The target is a dodecin domain-containing protein from Actinomycetes.

Target sequence: MTDRTYRVTEIVGTSAESVDEAIRNGIRRASQTLRHLDWFEVTEVRGHIEAGEVAHFQVGMKVGFRLEDA

Starting antibody Fv: VH: EVQLVQSGAEVKKPGSSVKVSCKASGGSLYRHYISWVRQAPGQGLEWMGGILESLGELNYAQKFQGRVTITADESTSTAYMELSSLRSEDTAVYYCARTIDPEDDDSDSWGQGTLVTVSS VL: NFMLTQPHSVSESPGKTVTISCTRSSGSDDGTSVYWYQQRPGSAPTTVIYRDDKRPSGVPDRFSGSIDSSSNSASLTISGLKTEDEADYYCQSADLSLKVDVFGGGTKLTVL

Predicted structure:
């Protein structure tokens, strides 16, 4: 098993539909900017309530991307 | 296929503001990162800022902080970039561009560009 | 924060291969993806490489991108050069703090 070093950054994903879609949206966006995204950790789930209904979900995440050997 | 169509060329006086529009044809802007990039005559590309409505993301280059406002209107599929306190060095072609997202389609999309000329 | 340095110009004959470099300033490699844009004279830019090494629909496979972490650089390689490849080429990446996207200064490719 190869030892790996990760840099970790925080993102928020959102979706009007679901928590899992919010996660996927956040990861898709982060993947446009960061190479080697290997894992994520949900740190919080929040939502905006409007007129008694969930308007959207907000999922805070840490994402780990692998550092390459120099 | 989504095409980005920008508003027409403008001539402005120093100290005024300009608002350039960028309308998505054949699609929506909501789930796509839209960047604004300018190019002064004979110069390279300069990133100004970007917006992603679905994630509430709004970023500005530090150079333009306080002078640029980027917005979007979902009902018309149009993004806007407004630059205030114009100077002669703001004369440039202004582009909007959609970041490729392979889950939707992997086609590039840049607007045709909007020439803004700042002169007295 | 960081800069992307490209050669000012490169030239090569039709049918040959050219490589355009894009080097990040030292101490700033934070694993951000590199994009490449082509701009023909009088035209808007178009994307030829996204996320380091991927081609959008319609971009010929003679365009390829690569990353060299040991030299903190990216490369755009164009094989089988055609006269229509004569253009300005820009690399672009992002600051990890998400404060800015950064463009390289651009490279003029001349096909002789």
């Amino acid at each position: 098993m190869t030892d790996r070093t990760y840099r970790v950054t925080e993102i928020v994903g959102t979706s009007a539909e679901s928590v899992d879609e919010a996660i996927r949206n956040g990861i898709r966006r982060a993947s446009q900017t960061l190479r080697h995204l290997d894992w994520f950790e949900v740190t919080e789930v929040r939502g905006h309530i409007e007129a008694g209904e969930v308007a959207h979900f907000q999922v805070g995440m840490k994402v780990g991307f692998r550092l390459e050997d120099a | 296929e989504v095409q980005l169509v920008q508003s027409g060329a403008e001539v402005k006086k120093p100290g005024s503001s300009v608002k350039v529009s960028c309308k998505a044809s054949g699609g929506s802007l909501y789930r796509h990162y839209i960047s604004w990039v300018r190019q002064a005559p004979g110069q390279g590309l300069e990133w100004m800022g970007g917006i992603l409505e679905s994630l509430g993301e709004l970023n500005y280059a530090q150079k333009f902080q306080g002078r640029v406002t980027i917005t979007a209107d979902e009902s018309t599929s149009t993004a806007y970039m407004e630059l205030s306190s114009l100077r002669s060095e703001d004369t440039a072609v202004y582009y909007c561009a959609r970041t490729i997202d392979p889950e939707d389609d992997d086609s590039d999309s840049w607007g045709q560009g909007t020439l803004v000329t700042v002169s007295s | 924060n960081f800069m992307l340095t490209q050669p000012h110009s490169v030239s090569e004959s039709p049918g040959k291969t050219v490589t355009i470099s894009c080097t990040r300033s030292s101490g700033s490699d934070d694993g951000t993806s590199v994009y490449w844009y082509q701009q023909r004279p009088g035209s808007a830019p178009t994307t030829v490489i996204y996320r380091d090494d991927k081609r959008p629909s319609g971009v010929p496979d003679r365009f390829s991108g690569s990353i060299d972490s040991s030299s903190n650089s990216a490369s755009l390689t164009i094989s089988g050069l055609k006269t229509e490849d004569e253009a300005d080429y820009y690399c672009q990446s992002a600051d990890l703090s998400l404060k800015v996207d950064v463009f390289g200064g651009g490279t003029k490719l001349t096909v002789l």

All structures and outcomes here come from computational prediction, not from laboratory measurement.

The first variant combines H:Y33→F and L:S33→Y (H: and L: mark the heavy and light chains, target residues have no prefix, and each chain is numbered sequentially). It scores above the starting design and becomes the running best. In CDR-H1, phenylalanine rests against R29 as tyrosine did. In CDR-L1, the new tyrosine keeps serine's main-chain hydrogen bond with T33 and extends the packing from T33 alone to Q32, T33, L34 and R35, where the target's helix runs into a loop. This broader coverage is the likelier source of the gain, although the pair alone cannot show it.

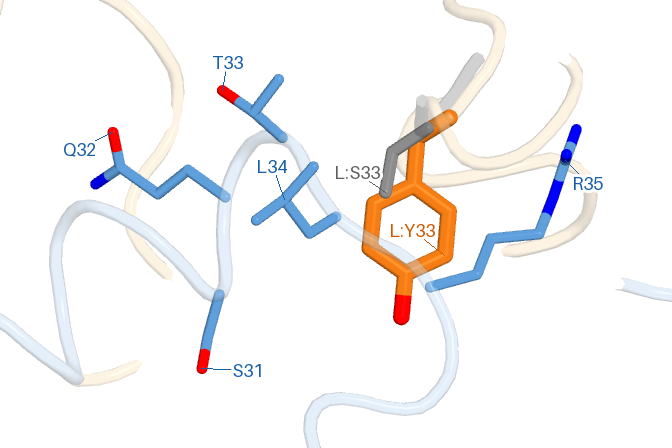
L:S33→Y beside target residues S31 to R35, with the old side chain in gray, the new one in orange and the target's residues in blue. The close-ups each come from a single predicted structure, whose polar contacts are dashed; the text follows the consensus of the predictions, so the two can differ.

With L:S28→D in CDR-L1, the design scores about level with the running best, and the change is not kept. The serine's backbone hydrogen-bonds to R7, whereas the aspartate makes no lasting contact. Next door, L:D29 switches its salt bridge from R7 to R35, so the extra charge appears to reshuffle pairings without adding one.

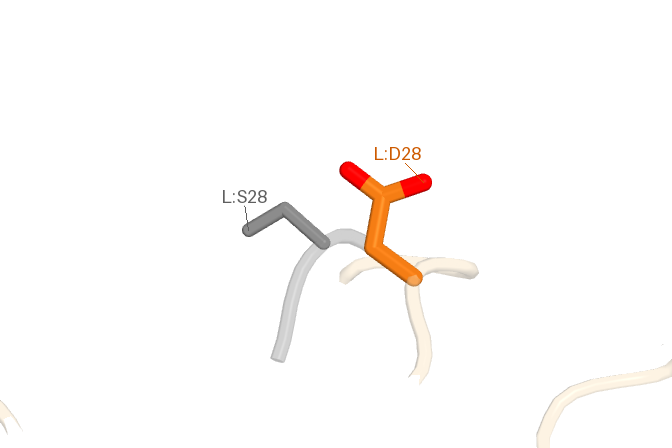
L:S28→D, with no target residue near enough to be drawn.

L:A94→F, in CDR-L3, scores above the running best and is carried forward. Alanine only grazes T33, while the phenyl ring lies against it, and L:T32 gives up its own packing there. The larger nonpolar side chain probably fills space at the end of the helix that a methyl group leaves open.

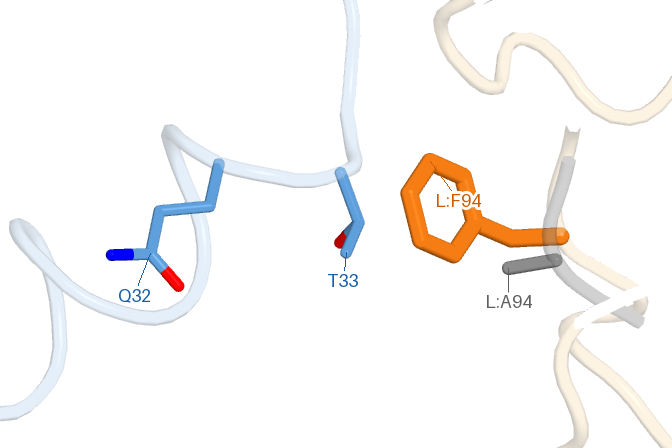
L:A94→F next to target residues Q32 and T33.

The variant carrying H:L55→T in CDR-H2 scores above the running best and replaces it. Leucine touches G13, T14, N25 and R29, and threonine retains only R29. However, H:Y30, H:E53 and H:S54 each gain a hydrogen bond with T14, in the case of H:S54 from backbone to backbone. A compact side chain plausibly lets the heavy-chain loops settle against this target strand, repaying the lost packing.

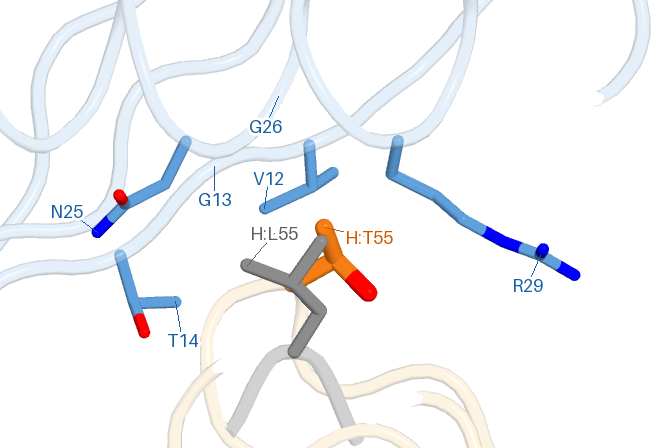
H:L55→T among target residues V12 to T14, N25, G26 and R29.

At the adjacent position, H:S54→Y scores below the running best, so serine stays. Tyrosine still lies against N25 and adds a hydrogen bond to its backbone, but the main-chain pairing with T14 disappears. So do the bonds from H:Y30 and H:E53 to T14 and the contact of H:T55 with R29. The bulky ring seems to unseat the loop from the strand.

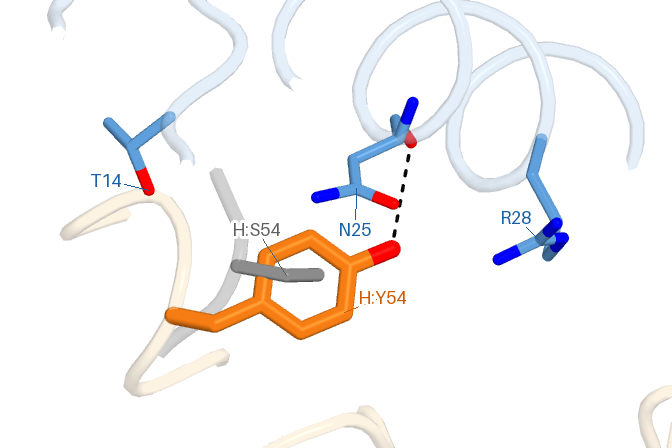
H:S54→Y with target residues T14, N25 and R28.

The reversion L:Y33→S scores far below the running best and is discarded. Serine preserves the main-chain bond and packing with T33 but no longer covers Q32, L34 or R35. The effect reaches the heavy chain, where H:Y30 and H:E53 lose their bonds to T14. Because it is made alone, this change shows that the light-chain tyrosine matters in its own right, perhaps by steadying the whole Fv on the target.

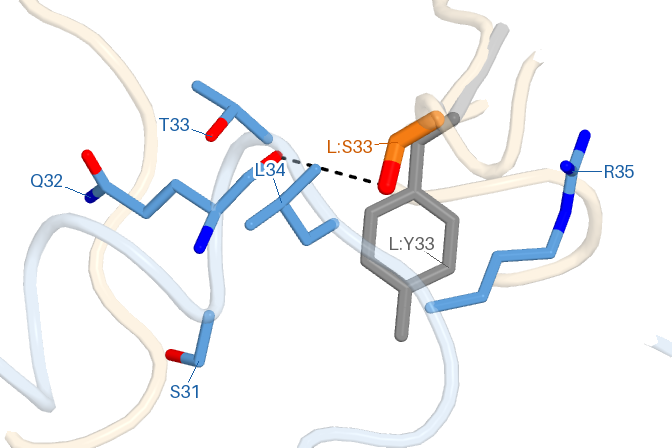
L:Y33→S alongside target residues S31 to R35.

Pairing H:R31→D in CDR-H1 with L:Y33→S also scores far below the running best, and neither change is kept. Aspartate removes a positive charge from beside the positive R28, yet finds no stable partner. Serine again gives up the tyrosine's broad packing, and hydrogen bonds to T14 are again lost. The reversion is enough to account for a large drop, and the charge reversal does not rescue it.

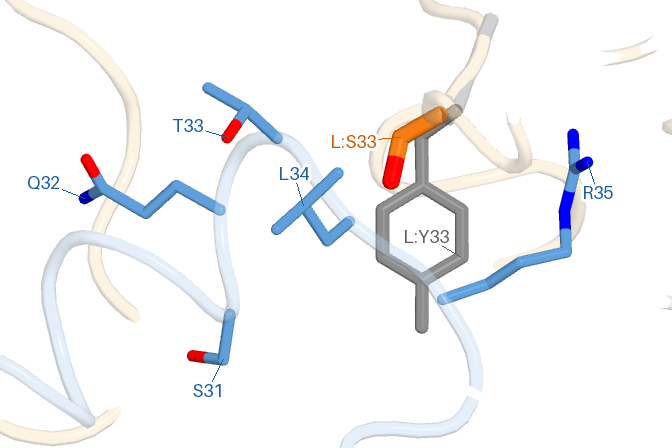
The L:Y33→S change of this pair, with target residues S31 to R35.

H:R31→G together with H:L52→V scores below the running best and is set aside. Glycine removes the like charge near R28 and makes no contact of its own, while valine in CDR-H2 meets R29 as leucine does. H:Y30 and H:E53 lose their bonds to T14. Either glycine's flexibility or valine's branching close to the backbone could disturb these neighbours, and the two effects cannot be separated.

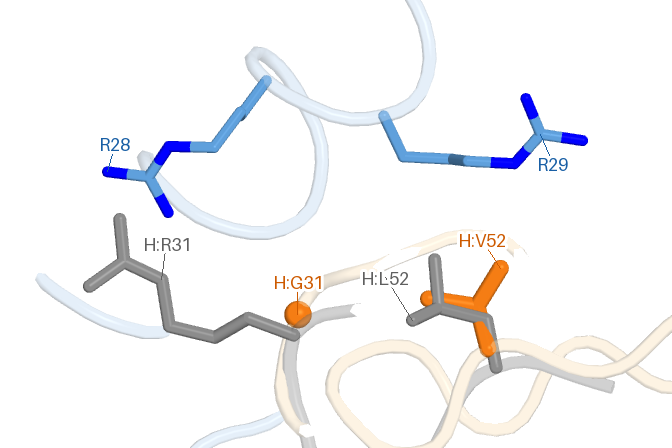
H:R31→G and H:L52→V near target residues R28 and R29.

H:H32→Y, in CDR-H1, scores about the same as the running best, which keeps its histidine. Histidine has no persistent contact with the target, and tyrosine only brushes R28. The backbone of H:R31 gains a hydrogen bond to R28, while a salt bridge to that arginine passes from H:E103 to H:D101. This looks mostly like an exchange of partners.

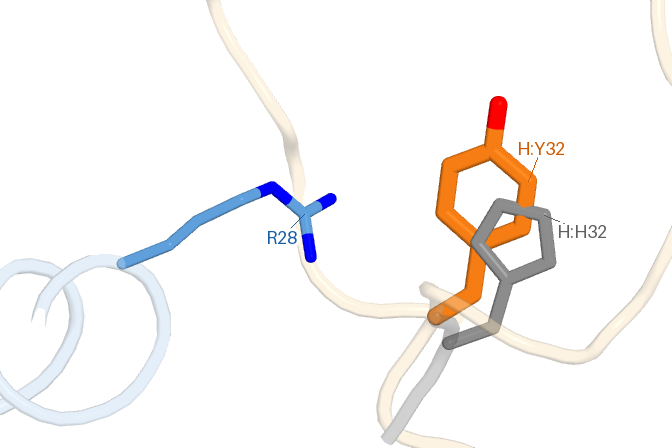
H:H32→Y beside target residue R28.

A variant with H:R31→Y scores on a par with the running best and is not adopted. Tyrosine removes the close approach of two positive charges at R28 and leans on N25 instead. Both effects might be expected to help, so the neutral result suggests that the apparent repulsion costs little, possibly because flexible arginines can move apart.

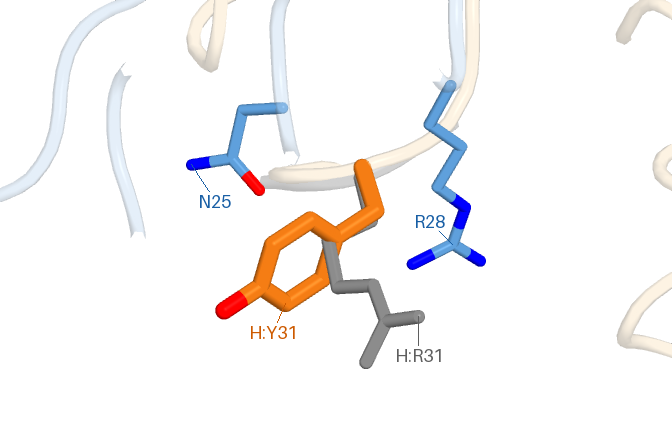
H:R31→Y with target residues N25 and R28.

Back in CDR-L1, L:Y35→Q scores below the running best, and tyrosine is retained. It hydrogen-bonds to the backbone of Q32, whereas glutamine, polar but shorter and more flexible, holds no steady contact. New salt bridges from H:D101 and H:D104 to R28 do not make up the difference. The rigid ring probably serves to place a hydroxyl within reach of the target's main chain.

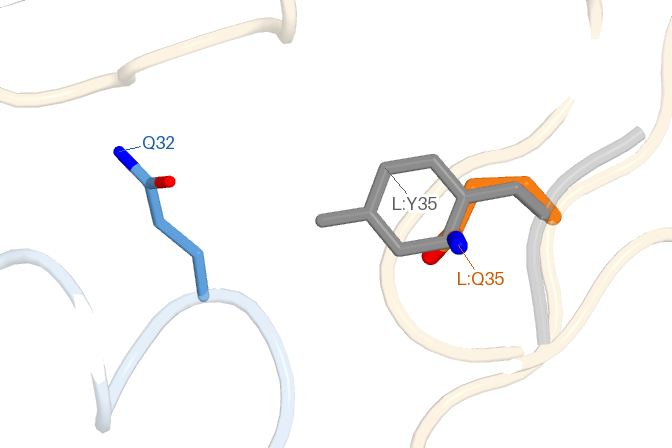
L:Y35→Q next to target residue Q32.

H:L52→S scores above the running best and takes its place. Leucine's packing against R29 is lost, and serine makes no regular contact with the target. The one gain is a hydrogen bond between H:Y30 and N25. A small polar residue may let CDR-H2 and its neighbours sit more comfortably, but the contacts explain this result only in part.

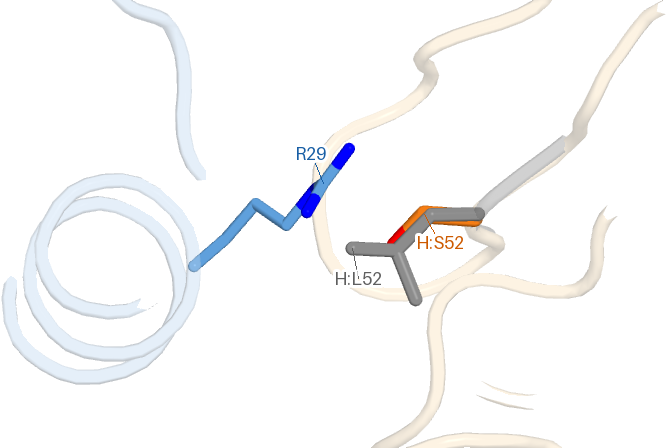
H:L52→S beside target residue R29.

With H:T55→Q, the design scores below the running best, so threonine remains. Glutamine keeps the contact with R29 and adds hydrogen bonds to the backbone of N25 and G26. Meanwhile H:Y30 trades its bond to N25 for one to T14, and H:E57 stops packing against R29. The longer side chain may crowd its neighbours, and bonds to an already hydrogen-bonded helical backbone may offer little in return.

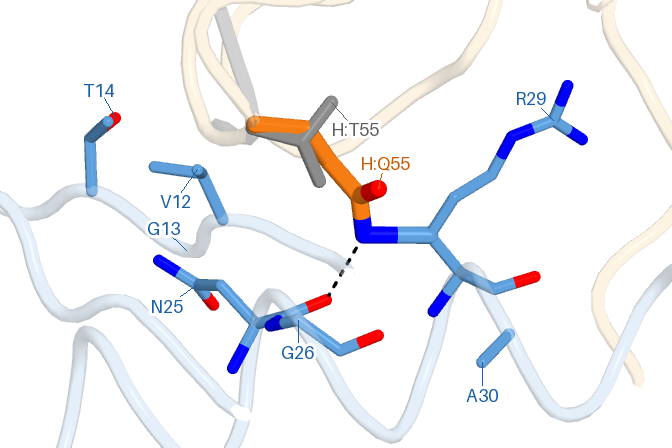
H:T55→Q among target residues V12 to T14, N25, G26, R29 and A30.

In CDR-H3, H:T99→S scores roughly even with the running best and is not carried forward. Threonine rests on Q32, which serine, lacking the methyl group, scarcely reaches. Elsewhere, L:S69 picks up a contact with E68. The methyl's packing seems to be either minor or easily offset.

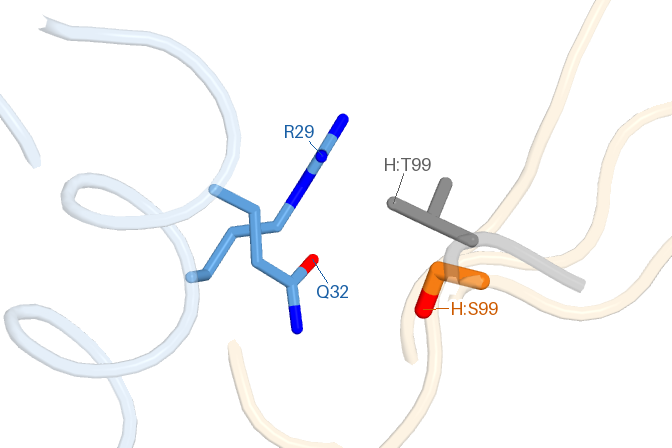
H:T99→S with target residues R29 and Q32.

The combination of H:R31→G and H:T55→L scores below the running best and is dropped. Glycine sheds both the like-charge approach to R28 and the arginine's packing against it. Leucine reaches N25 as well as R29, while H:S54 loses its own contact with N25. The result agrees with the earlier preference for threonine over leucine, although glycine may share the responsibility.

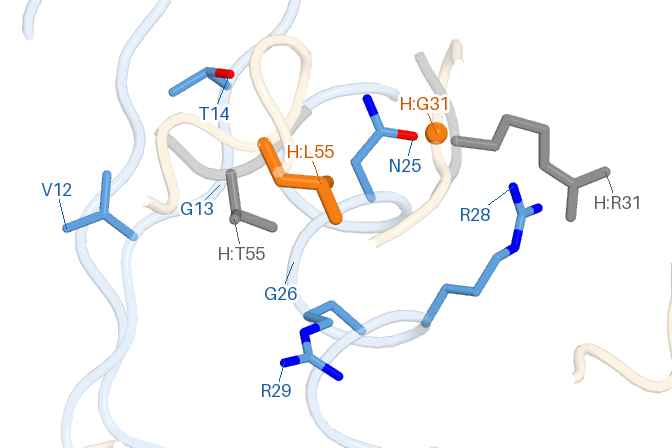
H:T55→L and H:R31→G with target residues V12 to T14, N25, G26, R28 and R29.

The best design overall carries H:Y33→F, H:L52→S, H:L55→T, L:S33→Y and L:A94→F. It scores far above the starting design, and its interface is predicted with confidence.

Final sequence: VH: EVQLVQSGAEVKKPGSSVKVSCKASGGSLYRHFISWVRQAPGQGLEWMGGISESTGELNYAQKFQGRVTITADESTSTAYMELSSLRSEDTAVYYCARTIDPEDDDSDSWGQGTLVTVSS VL: NFMLTQPHSVSESPGKTVTISCTRSSGSDDGTYVYWYQQRPGSAPTTVIYRDDKRPSGVPDRFSGSIDSSSNSASLTISGLKTEDEADYYCQSFDLSLKVDVFGGGTKLTVL

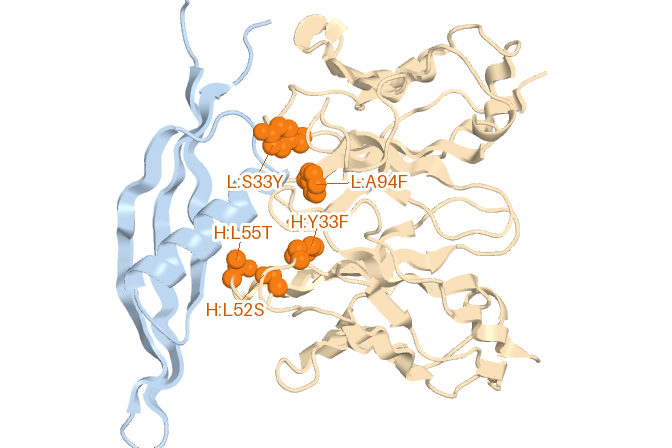
The whole final complex, with the target in pale blue, the binder in pale orange and side chains that differ from the start as orange spheres.

Against this target, the predictions favor aromatic light-chain residues around the end of the helix and the following loop. The clearest case is L:Y33, which spans Q32 to R35, supported by L:F94 on T33 and by L:Y35 bonding to the backbone of Q32. Among positions left unvaried, L:D29 and L:D52 form salt bridges with R35, the backbones of L:G31 and L:T32 hydrogen-bond to it, and L:L96 sits against T9, L34 and F65.

In CDR-H2, the predictions favor small polar side chains, H:S52, H:S54 and H:T55, in a loop whose backbone pairs with T14. Nearby, R29 is held by H:T55, the acidic H:E57 and the ring of H:F33, though phenylalanine is never compared with tyrosine there on its own. The changes to avoid are shrinking L:Y33 or L:Y35 and placing larger side chains at H:S54 or H:T55, even when they add direct contacts. Removing the like charge beside R28, or rearranging the salt bridges to the target's arginines, brings no predicted benefit in these variants.